The target was glutamine--fructose-6-phosphate aminotransferase [isomerizing] (glmS) from Sulfurisphaera tokodaii.

Target sequence: VIEEIKNAERVIVIGAGTSYHAGLYFSIELNRLGINSLPVIASEYYNVRSKKGDLVFAISQSGETIDVLQGIRMMRNSGAKIISLTNVIESAIARESDYKIYMRAGPEIGVAATKTFTTQLASILFILSVLKKENLKKMEK

Starting antibody Fv, with heavy and light chains each numbered sequentially: VH: QLQLQESGPGLVKPSETLTLTCTVSGGSISSSSYYWVWIRQPPGKGLEWIGHISYSGRTYYNPSLKSRVTVSVDTSKNQFSLKLNSVAATDTALYYCARTFYGDLGSAFDIWGQGTLVTVSS VL: QSALTQPASVSGSPGQSITISCTGTSSDVGSYNLVSWYQQHPGKAPELMIYKVSNRPSGVSDRFSGSKSGNTASLTISGLQAEDEADYYCSSYTSDSTWVFGGGTKLTVL

This is the structural model for those sequences.
Amino acid sequence: VIEEIKNAERVIVIGAGTSYHAGLYFSIELNRLGINSLPVIASEYYNVRSKKGDLVFAISQSGETIDVLQGIRMMRNSGAKIISLTNVIESAIARESDYKIYMRAGPEIGVAATKTFTTQLASILFILSVLKKENLKKMEK
Amino acid sequence: QLQLQESGPGLVKPSETLTLTCTVSGGSISSSSYYWVWIRQPPGKGLEWIGHISYSGRTYYNPSLKSRVTVSVDTSKNQFSLKLNSVAATDTALYYCARTFYGDLGSAFDIWGQGTLVTVSS
Amino acid sequence: QSALTQPASVSGSPGQSITISCTGTSSDVGSYNLVSWYQQHPGKAPELMIYKVSNRPSGVSDRFSGSKSGNTASLTISGLQAEDEADYYCSSYTSDSTWVFGGGTKLTVL
Repeated sequence: VIEEIKNAERVIVIGAGTSYHAGLYFSIELNRLGINSLPVIASEYYNVRSKKGDLVFAISQSGETIDVLQGIRMMRNSGAKIISLTNVIESAIARESDYKIYMRAGPEIGVAATKTFTTQLASILFILSVLKKENLKKMEK
Repeated sequence: QLQLQESGPGLVKPSETLTLTCTVSGGSISSSSYYWVWIRQPPGKGLEWIGHISYSGRTYYNPSLKSRVTVSVDTSKNQFSLKLNSVAATDTALYYCARTFYGDLGSAFDIWGQGTLVTVSS
Repeated sequence: QSALTQPASVSGSPGQSITISCTGTSSDVGSYNLVSWYQQHPGKAPELMIYKVSNRPSGVSDRFSGSKSGNTASLTISGLQAEDEADYYCSSYTSDSTWVFGGGTKLTVL
């Protein structure tokens, strides 16, 4: 996953609702690291032209967010590779992704959407911390 | 609370165009989280999804009706509409408008109008 | 056109549990966890009972539960009551980015 992010011409980050906001944060931090990134609200997916060399980072708690699924289908058909961040093994979005990251959140209970956002951010922060360490290594050389 | 109300003619002649409007009250039609839906039910029969539209005008249609159906949205009036061309007796049905929730936690038709009966007859 | 197969009718006595099946294909029920169930009393609009295969919206009795195995989803009603007598429809998202309904099941409470 880290190598795919580093080698992508552009990282498109797609999500709906709170997943979009987690993706927005990720996209901003990727750009700060010099990685070209575009955050996309899932319901607006068809306004985005994707191409070979693009990497799509799809964020979906259930793995069944319809606008995300439709977006990754369109972008994969245009040559992009897909990474999914989801909480459900063998969900539709996970099955249709080239690479899969699974969140370790517990079952959704009551207002558990807040817990899911926290685990999405934790996964994103971990990816960013690895990328930041590789930047520091380059500077030291 | 959000409510949906269908309006339009109860009787339409064969080969003419059926036009129905759904008025949304107690909430806004402008939201990236919702799609606005038409579903029909012929007398004594089951439910048929016709299609839906986003607040920005993006549409999806039942393939069996796609050549005859247009769904539109008017955010200034908080309304969305169904147009069905070239109607026949088989288009006689109770027509519902509904809301579909599209989100991380699932999707379903969670709010329905009361329905309006449309009869296609000479 | 019903793309999903439901039994035409089911019946049960008060207090019993009954199950209504909804059989689709690998291109709908089998591929997506986007099955929902609707209850329709005579002369009334449908009401959402179950979404995402097994989730109950707020206000729906915990006597209603849903499950799925392969291409078949199921609605189970426990502790059957007279007011449960209604028509029940399943719905599923499809690989063609459309929605389909089952043909409906009339539940009779004996």

All structures, and all gains or losses in binding, were computed rather than measured.

## Candidate 1

The variant with heavy Y35N and S56F and light Y32Q and N33Y made a far weaker predicted interaction than the parent sequence, here the starting antibody. Heavy Y35 had hydrogen-bonded to target D67, light Y32 to target R73, and the light N33 backbone to target E64. The variant could not be placed reliably, so its contacts were unknown.

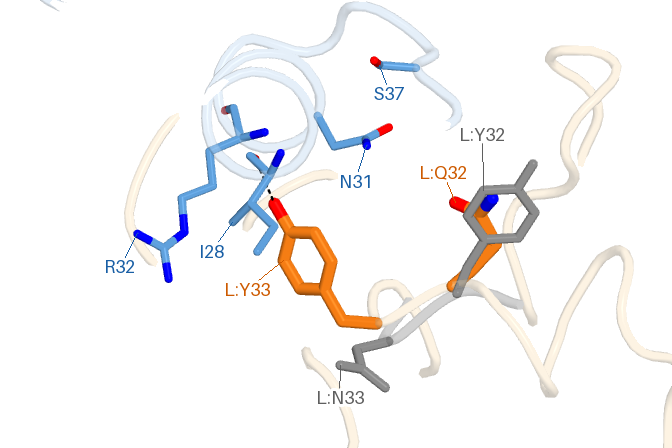
Light N33Y and Y32Q near target I28, N31, R32 and S37, with the parent overlaid on the new pose (old side chains gray, new orange, target blue). Dashes in these pictures mark polar contacts in a single prediction; the discussion ignores those that don't recur across predictions.

## Candidate 2

Carrying heavy S32R and H52Y and light S97Y, the binder was predicted to bind far worse than the parent sequence. The original residues had at most grazed the target, and no dependable pose emerged, so contacts did not explain the loss.

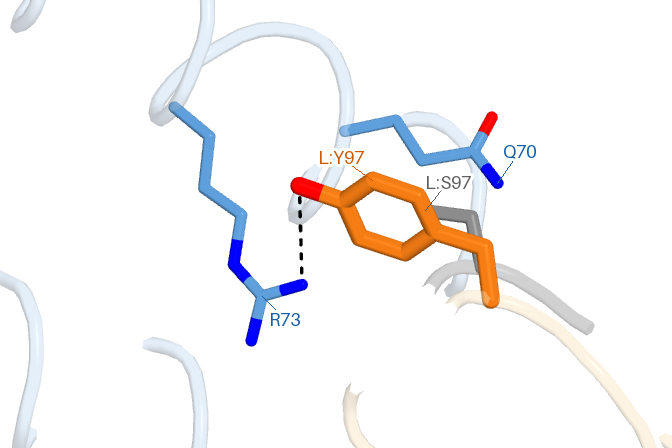
Light S97Y with target Q70 and R73.

## Candidate 3

Introduced together, light Y32W, L34N, Y93M and S97E gave a severely compromised predicted affinity. In the parent sequence, light L34 and Y93 had rested against target I66, while light Y32 and Y93 had hydrogen-bonded to target R73 and Q70, respectively. Disturbing this patch may have been costly, but the new pose was too uncertain to tell.

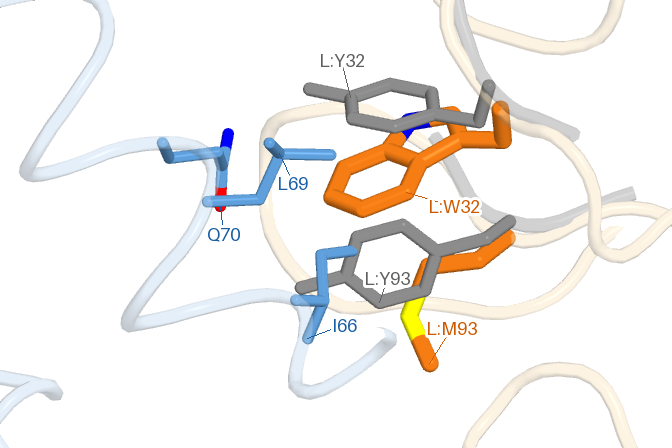
Light Y32W and Y93M near target I66, L69 and Q70, with the parent overlaid on the new pose.

## Candidate 4

When heavy S32R and L105S and light S97Y were introduced, the predicted verdict for binding was little change, and the parent sequence stayed. Heavy R32 formed a salt bridge with target E44, and light Y97 lay against target Q70 and R73, which serine had only brushed. However, heavy S105 lost leucine's contact with target E108, and heavy D104 lost a bond to the target Q61 backbone.

Two of these edits were shared with candidate 2, which cast suspicion on its third, the bulky heavy H52Y.

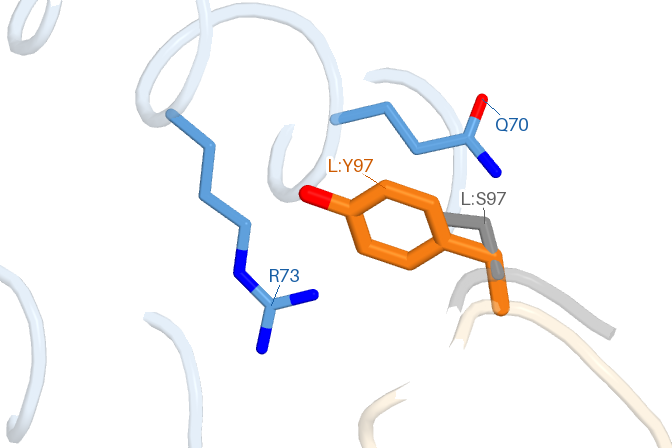
Light S97Y beside target Q70 and R73.

## Candidate 5

The interaction made by the variant with heavy S32R, S54Y and L105S and light S97Y gained predicted strength over the parent sequence. Only heavy S54Y distinguished it from candidate 4. Serine had made no lasting contact, whereas tyrosine packed against and hydrogen-bonded to target S43 and E44. Its longer reach apparently outweighed losses elsewhere, including the bond from heavy Y55 to target E44. Heavy R32 now lay against target I41. All four edits were carried forward.

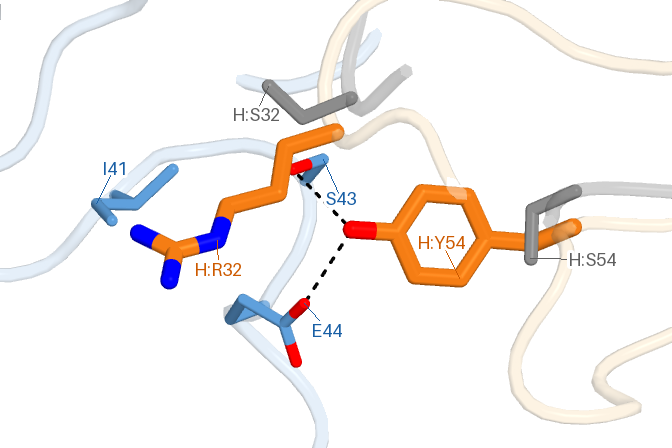
Heavy S32R and S54Y with target I41, S43 and E44.

## Candidate 6

Carrying heavy S105L and light S95D and D96S, the binder was expected to bind far worse than the new parent sequence. Light D95 gained a salt bridge with target R73, the restored leucine grazed target E108, and light position 96 stayed out of contact. Elsewhere, heavy Y54 let go of target E44 and heavy R32 lost its backbone bond to target S43. Those losses may have mattered, though their cause was unclear.

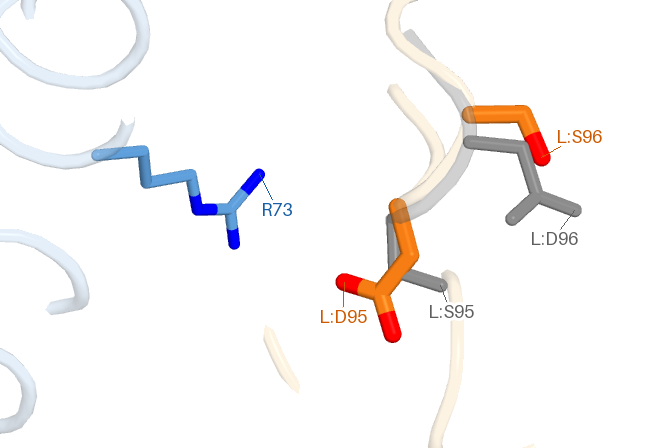
Light S95D and D96S with target R73.

## Candidate 7

Introduced into the parent sequence, heavy H52S, T100H and F101D roughly conserved predicted affinity and were not kept. None of these positions steadily touched the target before or after. Heavy D104 traded hydrogen bonds, light Y97 reached target I66, and heavy Y60 lost bonds to target Y45 and Q70, shifts that perhaps cancelled out.

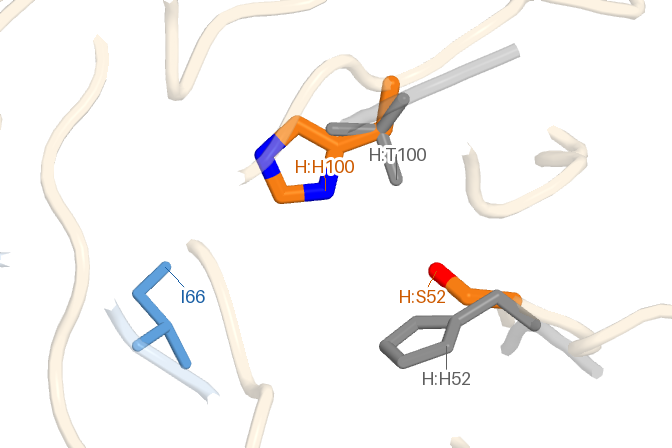
Heavy T100H and H52S with target I66.

## Candidate 8

With heavy D104S alone, the computed verdict was severe impairment of binding. In the parent sequence, aspartate had hydrogen-bonded to target S19 and T65, and without it no reliable pose was found. A carboxylate accepts bonds well from such hydroxyl groups, and the shorter, neutral serine probably could not substitute.

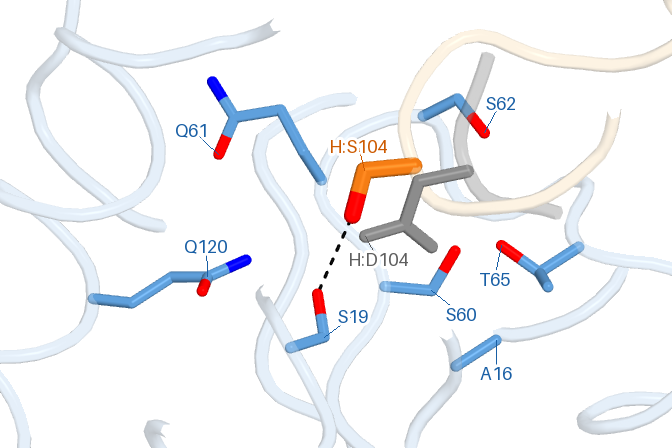
Heavy D104S among target S19, S60, Q61, S62 and T65.

## Candidate 9

The variant with heavy F101D and light S31Y made a stronger modelled interaction than the parent sequence. Light Y31 kept serine's backbone bond to target R95, added packing against it, and hydrogen-bonded to target E96. Heavy position 101 remained out of contact, but neighbouring heavy Y102 gained a backbone bond to target D67, so either edit could have contributed. Both were carried forward.

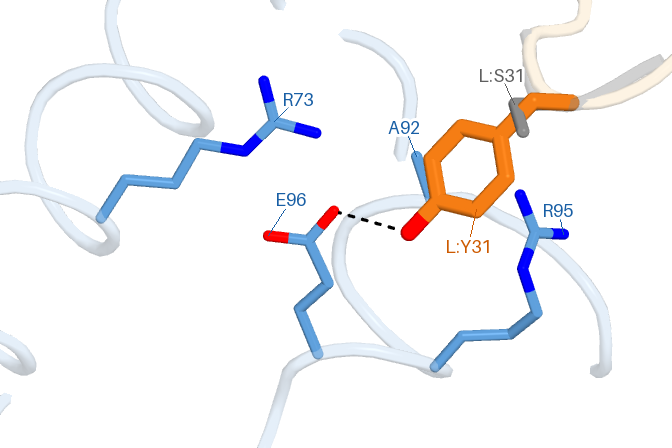
Light S31Y with target R73, A92, R95 and E96.

## Candidate 10

Carrying light T94A and D96S, the binder was predicted to bind much like the parent sequence. Before and after, light position 94 made no stable contact and light position 96 only skimmed target Q70, so there was seemingly little to lose. Neither edit was kept.

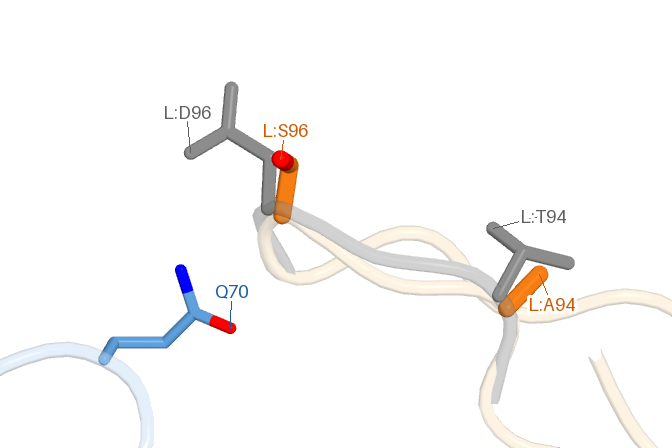
Light D96S and T94A with target Q70.

## Candidate 11

Introduced together, heavy S56R and D104E and light D96S gave a predicted affinity that was probably below that of the parent sequence. Heavy R56 gained a salt bridge with target E44, and heavy E104 kept the bonds to target S19 and T65 while adding one to the target Q61 backbone. However, light Y97 lost its packing against target I66 and its bond to target D67. The contacts did not single out a responsible edit.

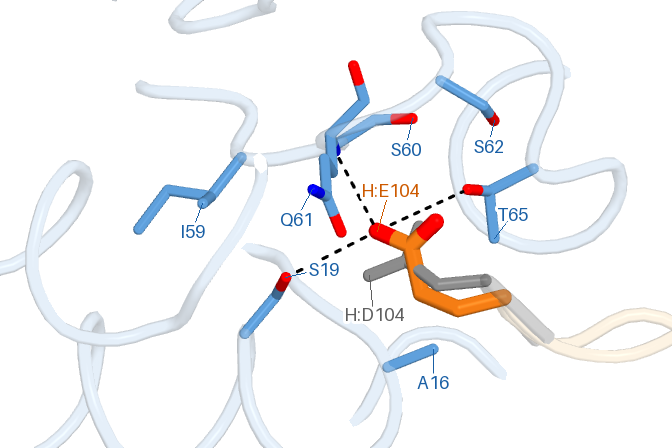
Heavy D104E among target S19, Q61, S62 and T65.

## Candidate 12

When heavy Y35K and S107L were introduced, the predicted verdict was a large loss of binding. In the parent sequence, heavy Y35 had packed against and bonded to target D67, and the small heavy S107 had sat against target I66. Losing the ring or crowding that spot could have been responsible, but there was no trustworthy pose to check.

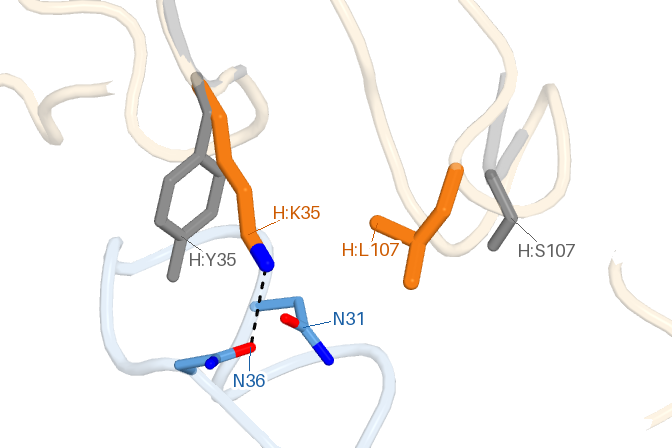
Heavy Y35K and S107L near target N31 and N36, with the parent overlaid on the new pose.

## Candidate 13

The interaction made by the variant with heavy R32Y, S33T and S56R and light S95G gained computed strength over the parent sequence. Heavy Y32 preserved arginine's contacts with target I41 and S43 and added packing against target E44. Heavy R56 formed a salt bridge with that glutamate, where serine had made no steady contact. Heavy T33 and light G95 touched the target only lightly. Fuller engagement of target E44 was a plausible explanation, although no edit was isolated. All four were carried forward.

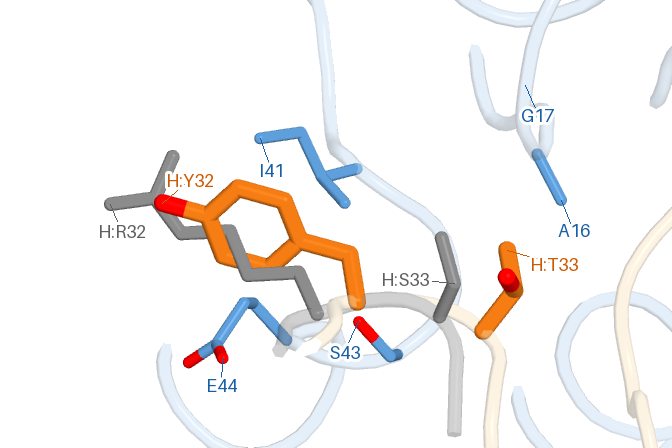
Heavy R32Y and S33T with target A16, G17, I41, S43 and E44.

## Candidate 14

Carrying heavy Y35K and light G95Y, the binder was predicted to bind worse than the parent sequence. Lysine replaced tyrosine's packing and hydrogen bond at target D67 with a salt bridge, and light Y95 engaged target R73. Meanwhile, packing against target E44 and R95 diminished, and light N33 lost its backbone bond to target E64. The new contacts apparently did not compensate.

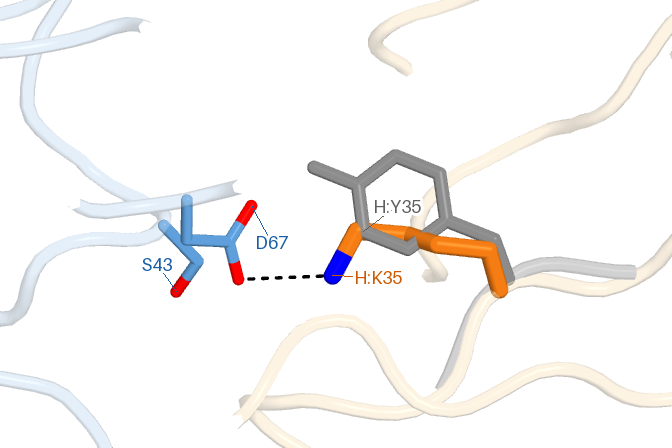
Heavy Y35K with target S43 and D67.

## What the predictions favored

Candidate 13 was the best design, with a confidently modelled interface and far better predicted binding than the start. It carried heavy S32Y, S33T, S54Y, S56R, F101D and L105S, and light S31Y, S95G and S97Y.

Final sequence: VH: QLQLQESGPGLVKPSETLTLTCTVSGGSISSYTYYWVWIRQPPGKGLEWIGHIYYRGRTYYNPSLKSRVTVSVDTSKNQFSLKLNSVAATDTALYYCARTDYGDSGSAFDIWGQGTLVTVSS VL: QSALTQPASVSGSPGQSITISCTGTSSDVGYYNLVSWYQQHPGKAPELMIYKVSNRPSGVSDRFSGSKSGNTASLTISGLQAEDEADYYCSSYTGDYTWVFGGGTKLTVL

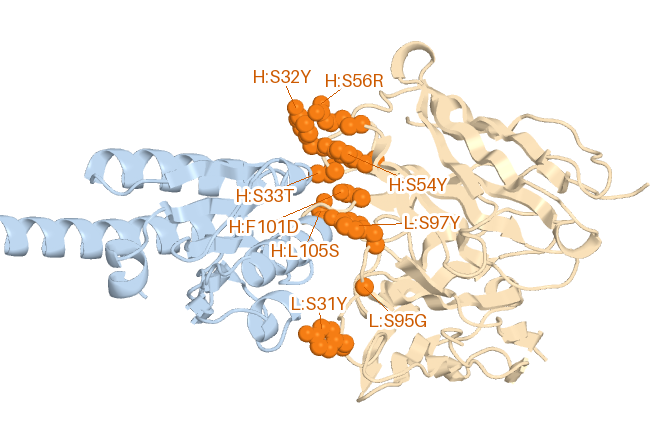
The final complex, with the target pale blue, the binder pale orange and side chains that differ from the start as orange spheres.

The predictions favored aromatic and hydrophobic side chains around target I66, supplied by heavy Y102 and light L34, Y93, Y97 and W99. They also favored tyrosines that both packed and hydrogen-bonded: heavy Y54 at target S43 and E44, the clearest single gain, along with heavy Y35 at target D67, light Y32 at target R73, and light Y31 at target R95 and E96. In the best design, a ring at heavy 32 and a positive charge at heavy 56 also met target E44, and aspartate at heavy 104 held target T65.

The clearest edit to avoid was heavy D104S. Heavy D104E, heavy H52Y and replacements of heavy Y35 or light Y32 were also suspect, though tested only in combinations. A new salt bridge did not ensure better predicted binding, especially when existing packing and hydrogen bonds were lost with it.